# Side-chain substitutions in a minibinder against glycine cleavage system H protein

The target is glycine cleavage system H protein from Euplotidae: MLKIFYKKATCKVPMMTSRNNRMFAVHTKFTKQHEWIKYDDVSKEGTFGITDYAQKELGDIVFVDFPFKGDKFNQGDVIGAVESVKTSAQVYVPVQSEVIENNTEIETNPALVNEDPHGKGWISKLKITNEEDITKLMDEKQYKEYLATL

The starting binder has 63 residues: SLIMEIKVAFRVATYKLVKRLANYLLERAGEEEAEKIKRAYYEIRRVLREKFDKLHKEIEAAQ

This is the structural model for those sequences.
């Protein structure tokens, strides 16, 4: 029985499918420490960074410190840091995960975290190892309500 | 201010150096030793952040 090889062939789902099609779902979630994660529930991978609110509070970002590739973290562990001209912030991992890849573009150009925090300013890609942690995070509406209390 | 800019540059350079040294050691390490190096790196990063935060506040208060 060779089902393992067959599974590899079926794991690719195109992101460009129509707006009416639910081929897969990308979920955007937020932490109270102002991190975002875009989670793909098919691949069990997520891309995360700091929010627009966080980059505004920090000011001009001059350095990002990344985890080592392959490192494993529990939800809420310190995974990295973002340094600005006026202060620094620790970055907390949103969910139990393993680091797949770090953003080398912001390593050489940290200003991208200011310019496009939810897009090009992503910090790391993660393999989610505990999907229940996603359910503990805020959605966009909850995060906006949380920001209003600050 | 120029003093704050120098402090930021020093902070960033220090983090880059510590990371470079950690990576150098990791390239020569076995699995058990690598885990110790990574833990030490994360602890050093935490301690450095605390000291740079204190330095920042002292410089800010002096201006």
């Amino acid at each position: 029985m060779l089902k393992i090889f067959y599974k590899k062939a079926t794991c690719k789902v195109p992101m460009m499918t129509s707006r009416n099609n639910r081929m897969f779902a990308v979920h955007t979630k937020f932490t109270k420490q102002h991190e975002w994660i875009k989670y793909d529930d098919v691949s069990k991978e997520g891309t995360f960074g700091i929010t627009d609110y966080a980059q505004k509070e920090l000011g001009d970002i001059v350095f990002v410190d990344f985890p080592f590739k392959g490192d494993k973290f529990n939800q809420g562990d310190v995974i990295g840091a973002v340094e600005s001209v006026k202060t620094s912030a620790q970055v907390y991992v949103p969910v139990q995960s393993e680091v797949i890849e770090n953003n080398t573009e912001i390593e050489t150009n940290p200003a991208l975290v200011n310019e496009d925090p939810h897009g090009k300013g992503w910090i790391s890609k993660l393999k989610i190892t505990n999907e229940e942690d996603i359910t503990k995070l805020m959605d966009e509406k909850q995060y906006k309500e949380y920001l209003a209390t600050l | 201010s120029l003093i704050m800019e120098i402090k930021v540059a020093f902070r960033v350079a220090t983090y880059k150096l510590v990371k470079r040294l950690a990576n150098y050691l990791l390239e020569r390490a076995g699995e058990e030793e690598a885990e110790k190096i990574k833990r030490a790196y994360y602890e050093i990063r935490r301690v450095l952040r605390e000291k740079f935060d204190k330095l920042h506040k002292e410089i800010e208060a002096a201006q």

Two binder helices lie across the target's strands and loops. There the target offers hydrophobic Val62, Phe63 and Phe68, acidic Asp65, Asp71 and Glu83, and a loop from Val85 to Thr87. All structures and binding outcomes here are computed, not measured.

## Round 1: His56Arg

For the His56Arg variant, predicted affinity rises relative to the starting design. On binder helix 2, histidine rests against target Lys86 and hydrogen-bonds to its backbone, whereas arginine only grazes target Lys86 and Thr87. Binder Tyr42 also picks up target Pro67, but these contacts do not clearly explain the gain. This variant becomes the current lead.

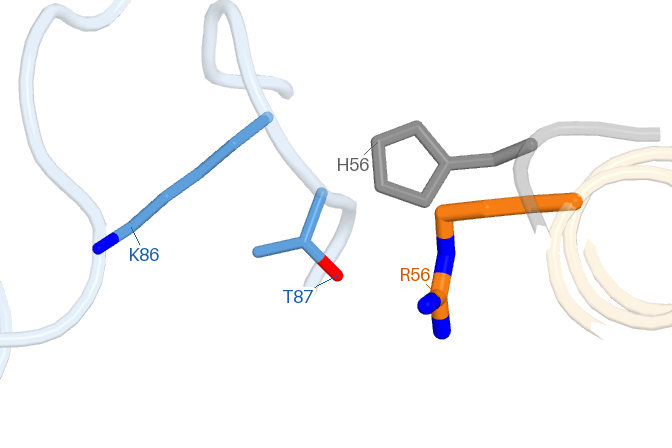
His56Arg beside target Lys86 and Thr87, with the old side chain gray, the new one orange and target residues blue. Only one of the repeated predictions is pictured each time, with dashes for its possible hydrogen bonds; the text counts only contacts that most of the models share.

## Round 2: Tyr15Met

The predicted call on Tyr15Met is essentially no change in binding. On helix 1, methionine keeps tyrosine's contact with target Phe63 but gives up target Glu83, hydrogen bond included. Binder Arg11 settles against that glutamate, perhaps compensating. The current lead stays.

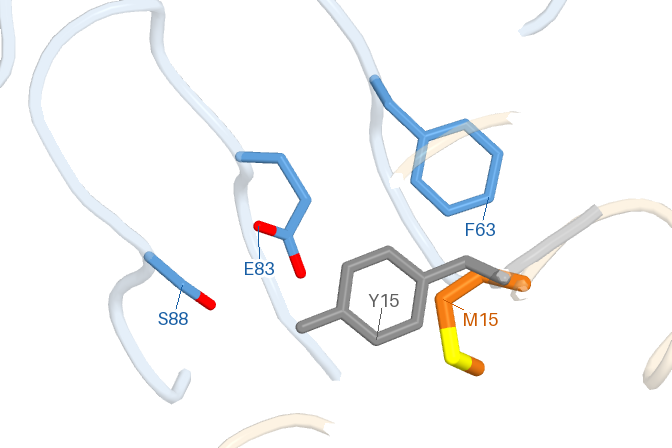
Tyr15Met with target Phe63, Glu83 and Ser88.

## Round 3: Arg45Met

Carrying Arg45Met, the modelled complex appears far more stable than the current lead. Methionine on helix 2 still lies against target Asp65 but cannot form arginine's salt bridge. Binder Lys19 also loses its bridge to that aspartate, while binder Arg49 gains one. Possibly a flexible, uncharged side chain relieves crowding among positive charges here. Met45 is carried forward.

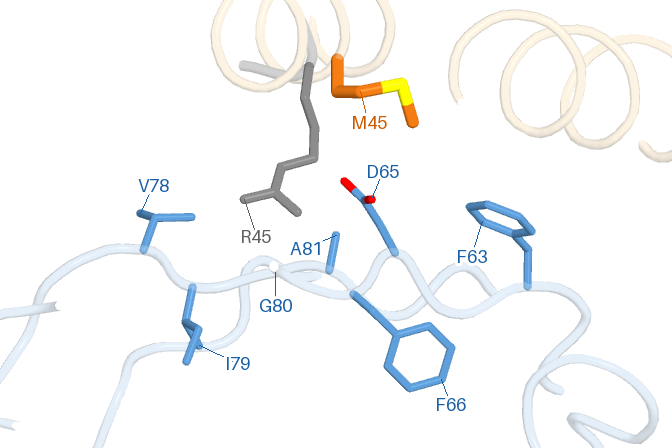
Arg45Met among target Phe63, Asp65 and Gly80.

## Round 4: Tyr15Trp, Lys16Trp, Tyr42Val, Arg49Met

For this binder, Tyr15Trp, Lys16Trp, Tyr42Val and Arg49Met together are predicted to hinder binding severely. The variant cannot be placed reliably, so its contacts are unknown. The tryptophans may crowd target Phe63, valine cannot reproduce tyrosine's hydrogen bonds to target Phe68 and Asp71, and methionine cannot salt-bridge target Asp65. Any of these could contribute, and the set is dropped.

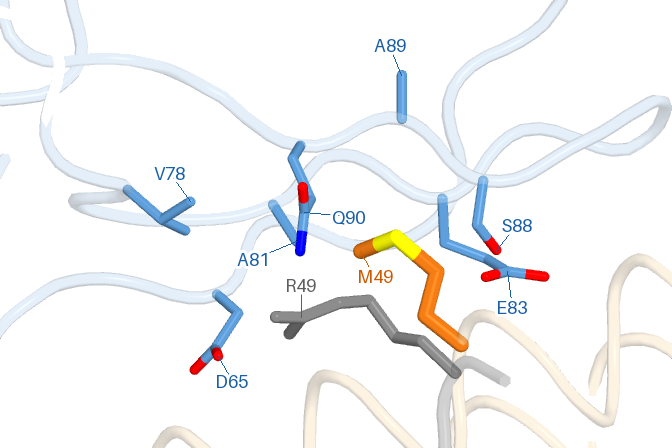
Arg49Met with target Asp65, Ala81 and Glu83.

## Round 5: Tyr15Met

With Tyr15Met now tried alongside Met45, predicted affinity falls below the current lead's. Methionine touches target Phe63 and Glu83, as tyrosine does, but lacks the hydroxyl that bonds to the glutamate. The same loss is tolerated in round 2, so that bond's value seems to depend on its surroundings. The lead is unchanged.

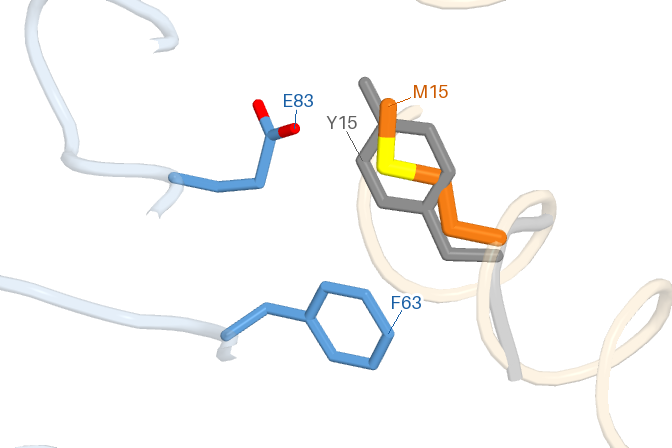
Tyr15Met beside target Phe63 and Glu83.

## Round 6: Met4Phe, Val12Asn, Lys38Arg, Met45Tyr

The prediction for Met4Phe, Val12Asn, Lys38Arg and Met45Tyr is sharply reduced binding. No dependable arrangement of the complex emerges. Asparagine brings a polar group where valine meets target Val62 and Phe63, and rigid rings replace the methionines beside target Val85 and Asp65. Arginine retains the charge that pairs with target Asp71. The causes cannot be separated, and none of these is kept.

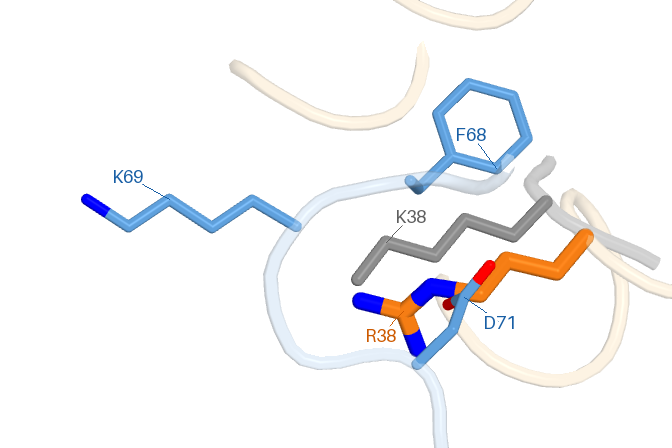
Lys38Arg with target Phe68, Lys69 and Asp71.

## Round 7: Lys16Tyr, Leu26Ala, Arg39Tyr, Arg49Glu

With Lys16Tyr, Leu26Ala, Arg39Tyr and Arg49Glu, the computed complex looks much less stable. Binder position 16 shifts from target Phe63 to Glu107, Ala26 no longer reaches target Phe68, and position 39 remains off the interface. Binder Glu49 loses the bridge to target Asp65. Repulsion from this acidic patch is plausible, though the charge reversal is not tested alone. The current lead stands.

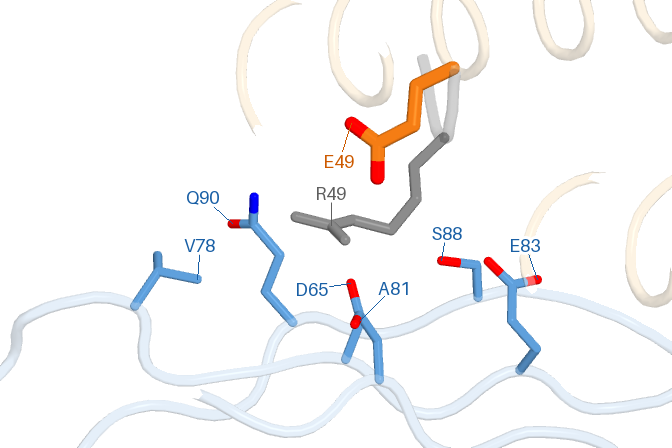
Arg49Glu near target Asp65, Ala81 and Glu83.

## Round 8: Arg11Tyr, Lys19Val, Ala22Val, Tyr41Lys

Together, Arg11Tyr, Lys19Val, Ala22Val and Tyr41Lys are predicted to be binding-neutral. Binder position 11 loses its bridge to target Glu83, and position 19 its hydrogen bond to the target Phe66 backbone. In exchange, binder Val22 meets target Phe68, Lys41 bridges target Asp65, and Arg49 and Arg56 pair with target Glu83. Gains and losses may cancel, and the set is not adopted.

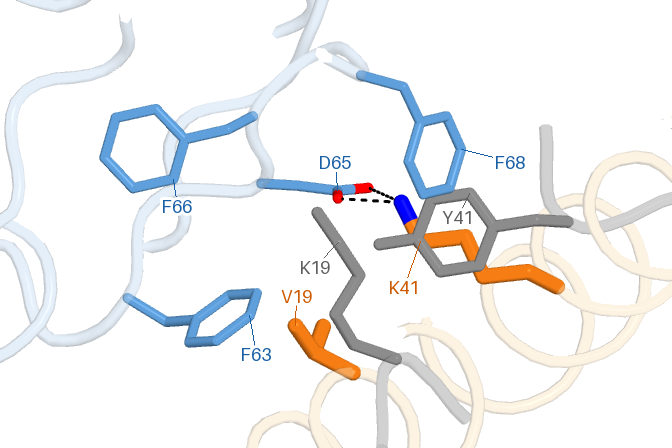
Tyr41Lys and Lys19Val with target Phe63, Asp65, Phe66 and Phe68.

## Round 9: Arg39Ala

For Arg39Ala, predicted affinity stays about level. Neither side chain at this helix 2 position makes lasting contact with the target, which probably explains the indifference. The current lead keeps Arg39.

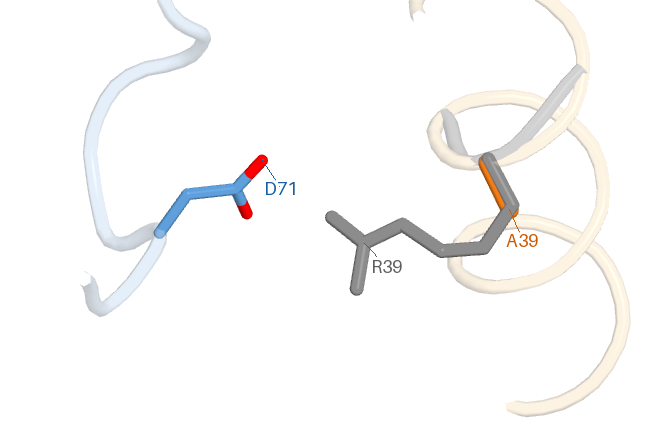
Arg39Ala shown with target Asp71.

## Round 10: Arg11Met, Tyr15Met, Lys19Arg, Tyr42Arg

The predicted call on Arg11Met, Tyr15Met, Lys19Arg and Tyr42Arg is enhanced binding. Binder Arg19, with its broad guanidinium group, keeps lysine's hydrogen bond to the target Phe66 backbone while adding one to target Pro67 and a bridge to target Asp65. Elsewhere, binder Ala22 meets target Phe68, Met45 reaches target Phe63, and Arg49 bridges target Glu83.

There are losses too. Binder Met11 leaves the interface, Met15 touches target Phe63 and Glu83 without a hydrogen bond, and Arg42 merely brushes target Phe68. No single substitution can take the credit, and all four enter the current lead.

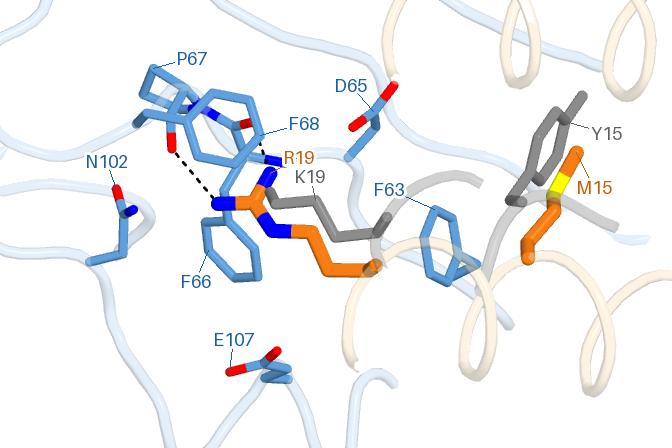
Lys19Arg and Tyr15Met with target Phe63, Asp65, Phe66, Pro67 and Phe68.

## Round 11: Leu26Val

Carrying Leu26Val, the modelled complex appears about as stable as the current lead. The smaller hydrophobe on helix 1 still reaches target Phe68, which seems sufficient, even though binder Glu35 now sits near the like-charged target Asp71. Leu26 stays.

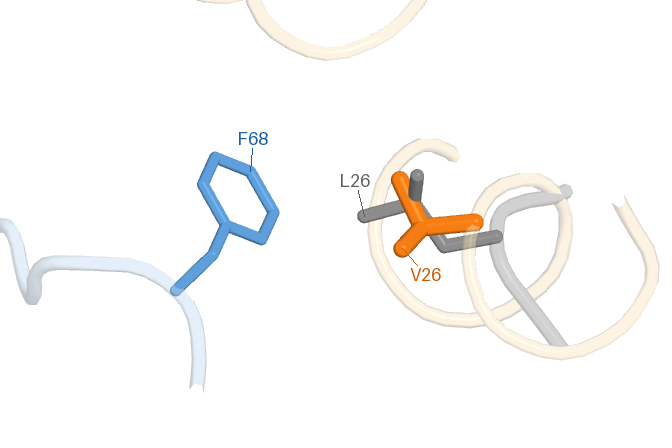
Leu26Val beside target Phe68.

## Round 12: Met15Ala, Lys16Glu, Arg19His, Phe52Tyr

Met15Ala, Lys16Glu, Arg19His and Phe52Tyr are together expected to hinder binding greatly. Binder Ala15 loses target Glu83, and Glu16 only skims target Phe63 and Glu107. Binder His19 keeps target Phe68 but none of arginine's polar bonds. Although binder Tyr52 adds a hydrogen bond to the target Ser84 backbone, the thinner contact along helix 1 probably outweighs it. The set is discarded.

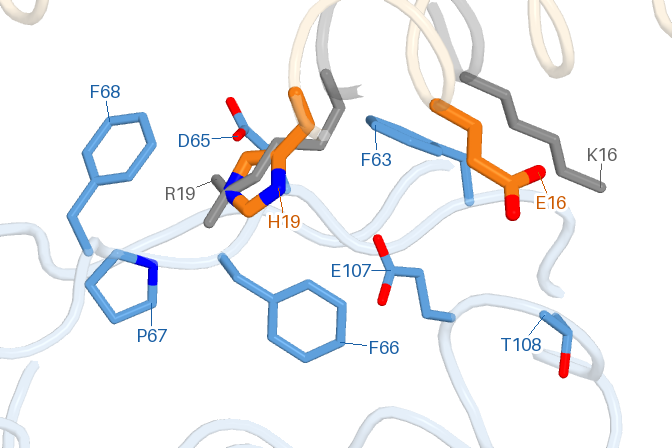
Arg19His and Lys16Glu with target Phe63, Asp65, Phe68 and Glu107.

## Round 13: Arg42Gln

For Arg42Gln, computed affinity is roughly unchanged. Arginine has only a glancing contact with target Phe68 and glutamine has no persistent one, so there seems little to lose. The current lead retains Arg42.

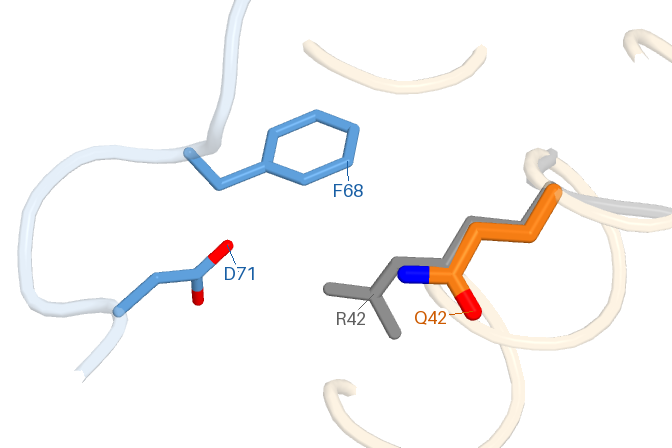
Arg42Gln with target Phe68 and Asp71.

## Round 14: Arg19Val

The prediction for Arg19Val is no appreciable effect on binding. Valine gives up the bridge to target Asp65 and the backbone bonds to target Phe66 and Pro67, leaning on target Phe63 instead. Polar bonds must repay the cost of shedding water, so a hydrophobic contact may be worth as much. This cautions against crediting round 10 to Arg19 alone, though it stays in the lead.

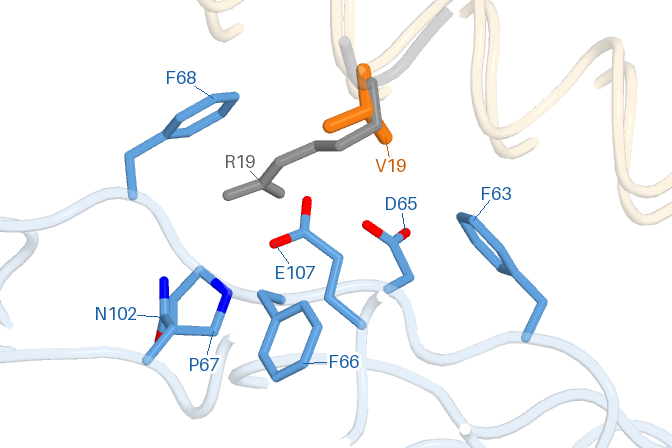
Arg19Val among target Phe63, Asp65, Phe66 and Pro67.

## Round 15: Val8Leu, Met45Lys, Phe52Val, Arg56Lys

With Val8Leu, Met45Lys, Phe52Val and Arg56Lys, the predicted complex is far less stable. Binder Lys45 trades target Phe63 for a bridge to target Asp65, restoring the charge removed in round 3. Binder Val52 loses target Val62, while position 8 stays peripheral. Binder Arg56 by now spans target Glu83 through Ser88, of which lysine holds only Glu83 and Thr87. Several of these changes may matter, and none is carried forward.

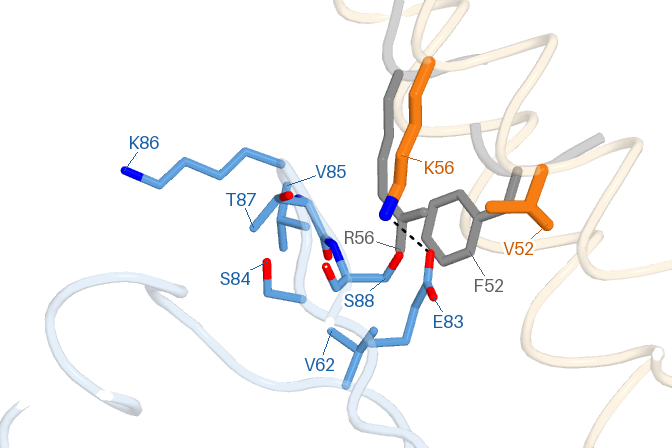
Arg56Lys and Phe52Val with target Val62 and Glu83 through Ser88.

## Round 16: Val8Ile, Tyr41Arg, Arg42Ile, Asp53Glu

For this binder, Val8Ile, Tyr41Arg, Arg42Ile and Asp53Glu are predicted to weaken binding greatly. Binder positions 8, 42 and 53 have little target contact before or after. At 41, a salt bridge replaces tyrosine's close fit and hydrogen bond with target Asp65, while binder Arg19 leaves target Phe68 and pairs with target Glu107. Lysine at 41 is tolerated in round 8's combination, so charge alone is an unconvincing explanation, and the cause remains unclear. The current lead stands.

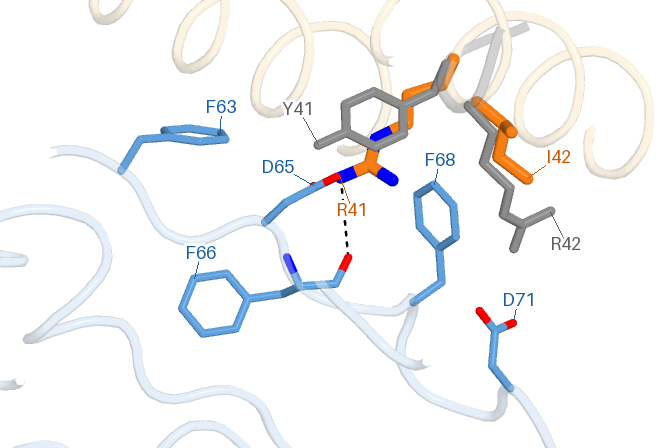
Tyr41Arg and Arg42Ile with target Asp65, Phe66 and Phe68.

## The resulting design

The best design comes from round 10: SLIMEIKVAFMVATMKLVRRLANYLLERAGEEEAEKIKRAYREIMRVLREKFDKLRKEIEAAQ

It carries Arg11Met, Tyr15Met, Lys19Arg, Tyr42Arg, Arg45Met and His56Arg. Its interface is modelled with confidence, and it is predicted to bind far better than the start.

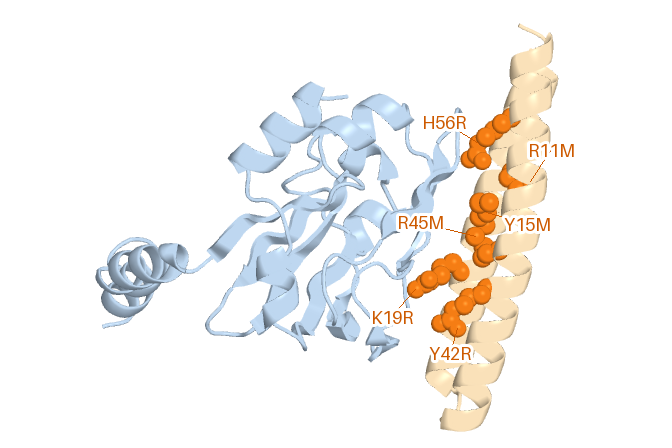
The whole final complex, with the target pale blue, the binder pale orange and side chains that differ from the start as orange spheres.

## What this target wants

The predictions favor hydrophobic cover with selectively placed positive charge. The clearest preferences, each isolated by a single substitution, are methionine over arginine at binder position 45 and arginine over histidine at 56.

In the best model, binder Val12 and Phe52 cover target Val62, binder Met15, Lys16 and Met45 cover target Phe63, and binder Ala22, Leu26 and Tyr41 meet target Phe68. Binder Arg19, Lys38, Arg49 and Arg56 supply partners for the target's acids. Valine is tolerated at binder positions 19 and 26, alanine at 39 and glutamine at 42, while methionine at 15 depends on context.

The predictions argue against positive charge at 45, even when it makes a salt bridge. More tentatively, because the evidence comes from combinations, they disfavor removing Arg49, placing acids at 16 or 49, making 12 polar and shrinking Phe52.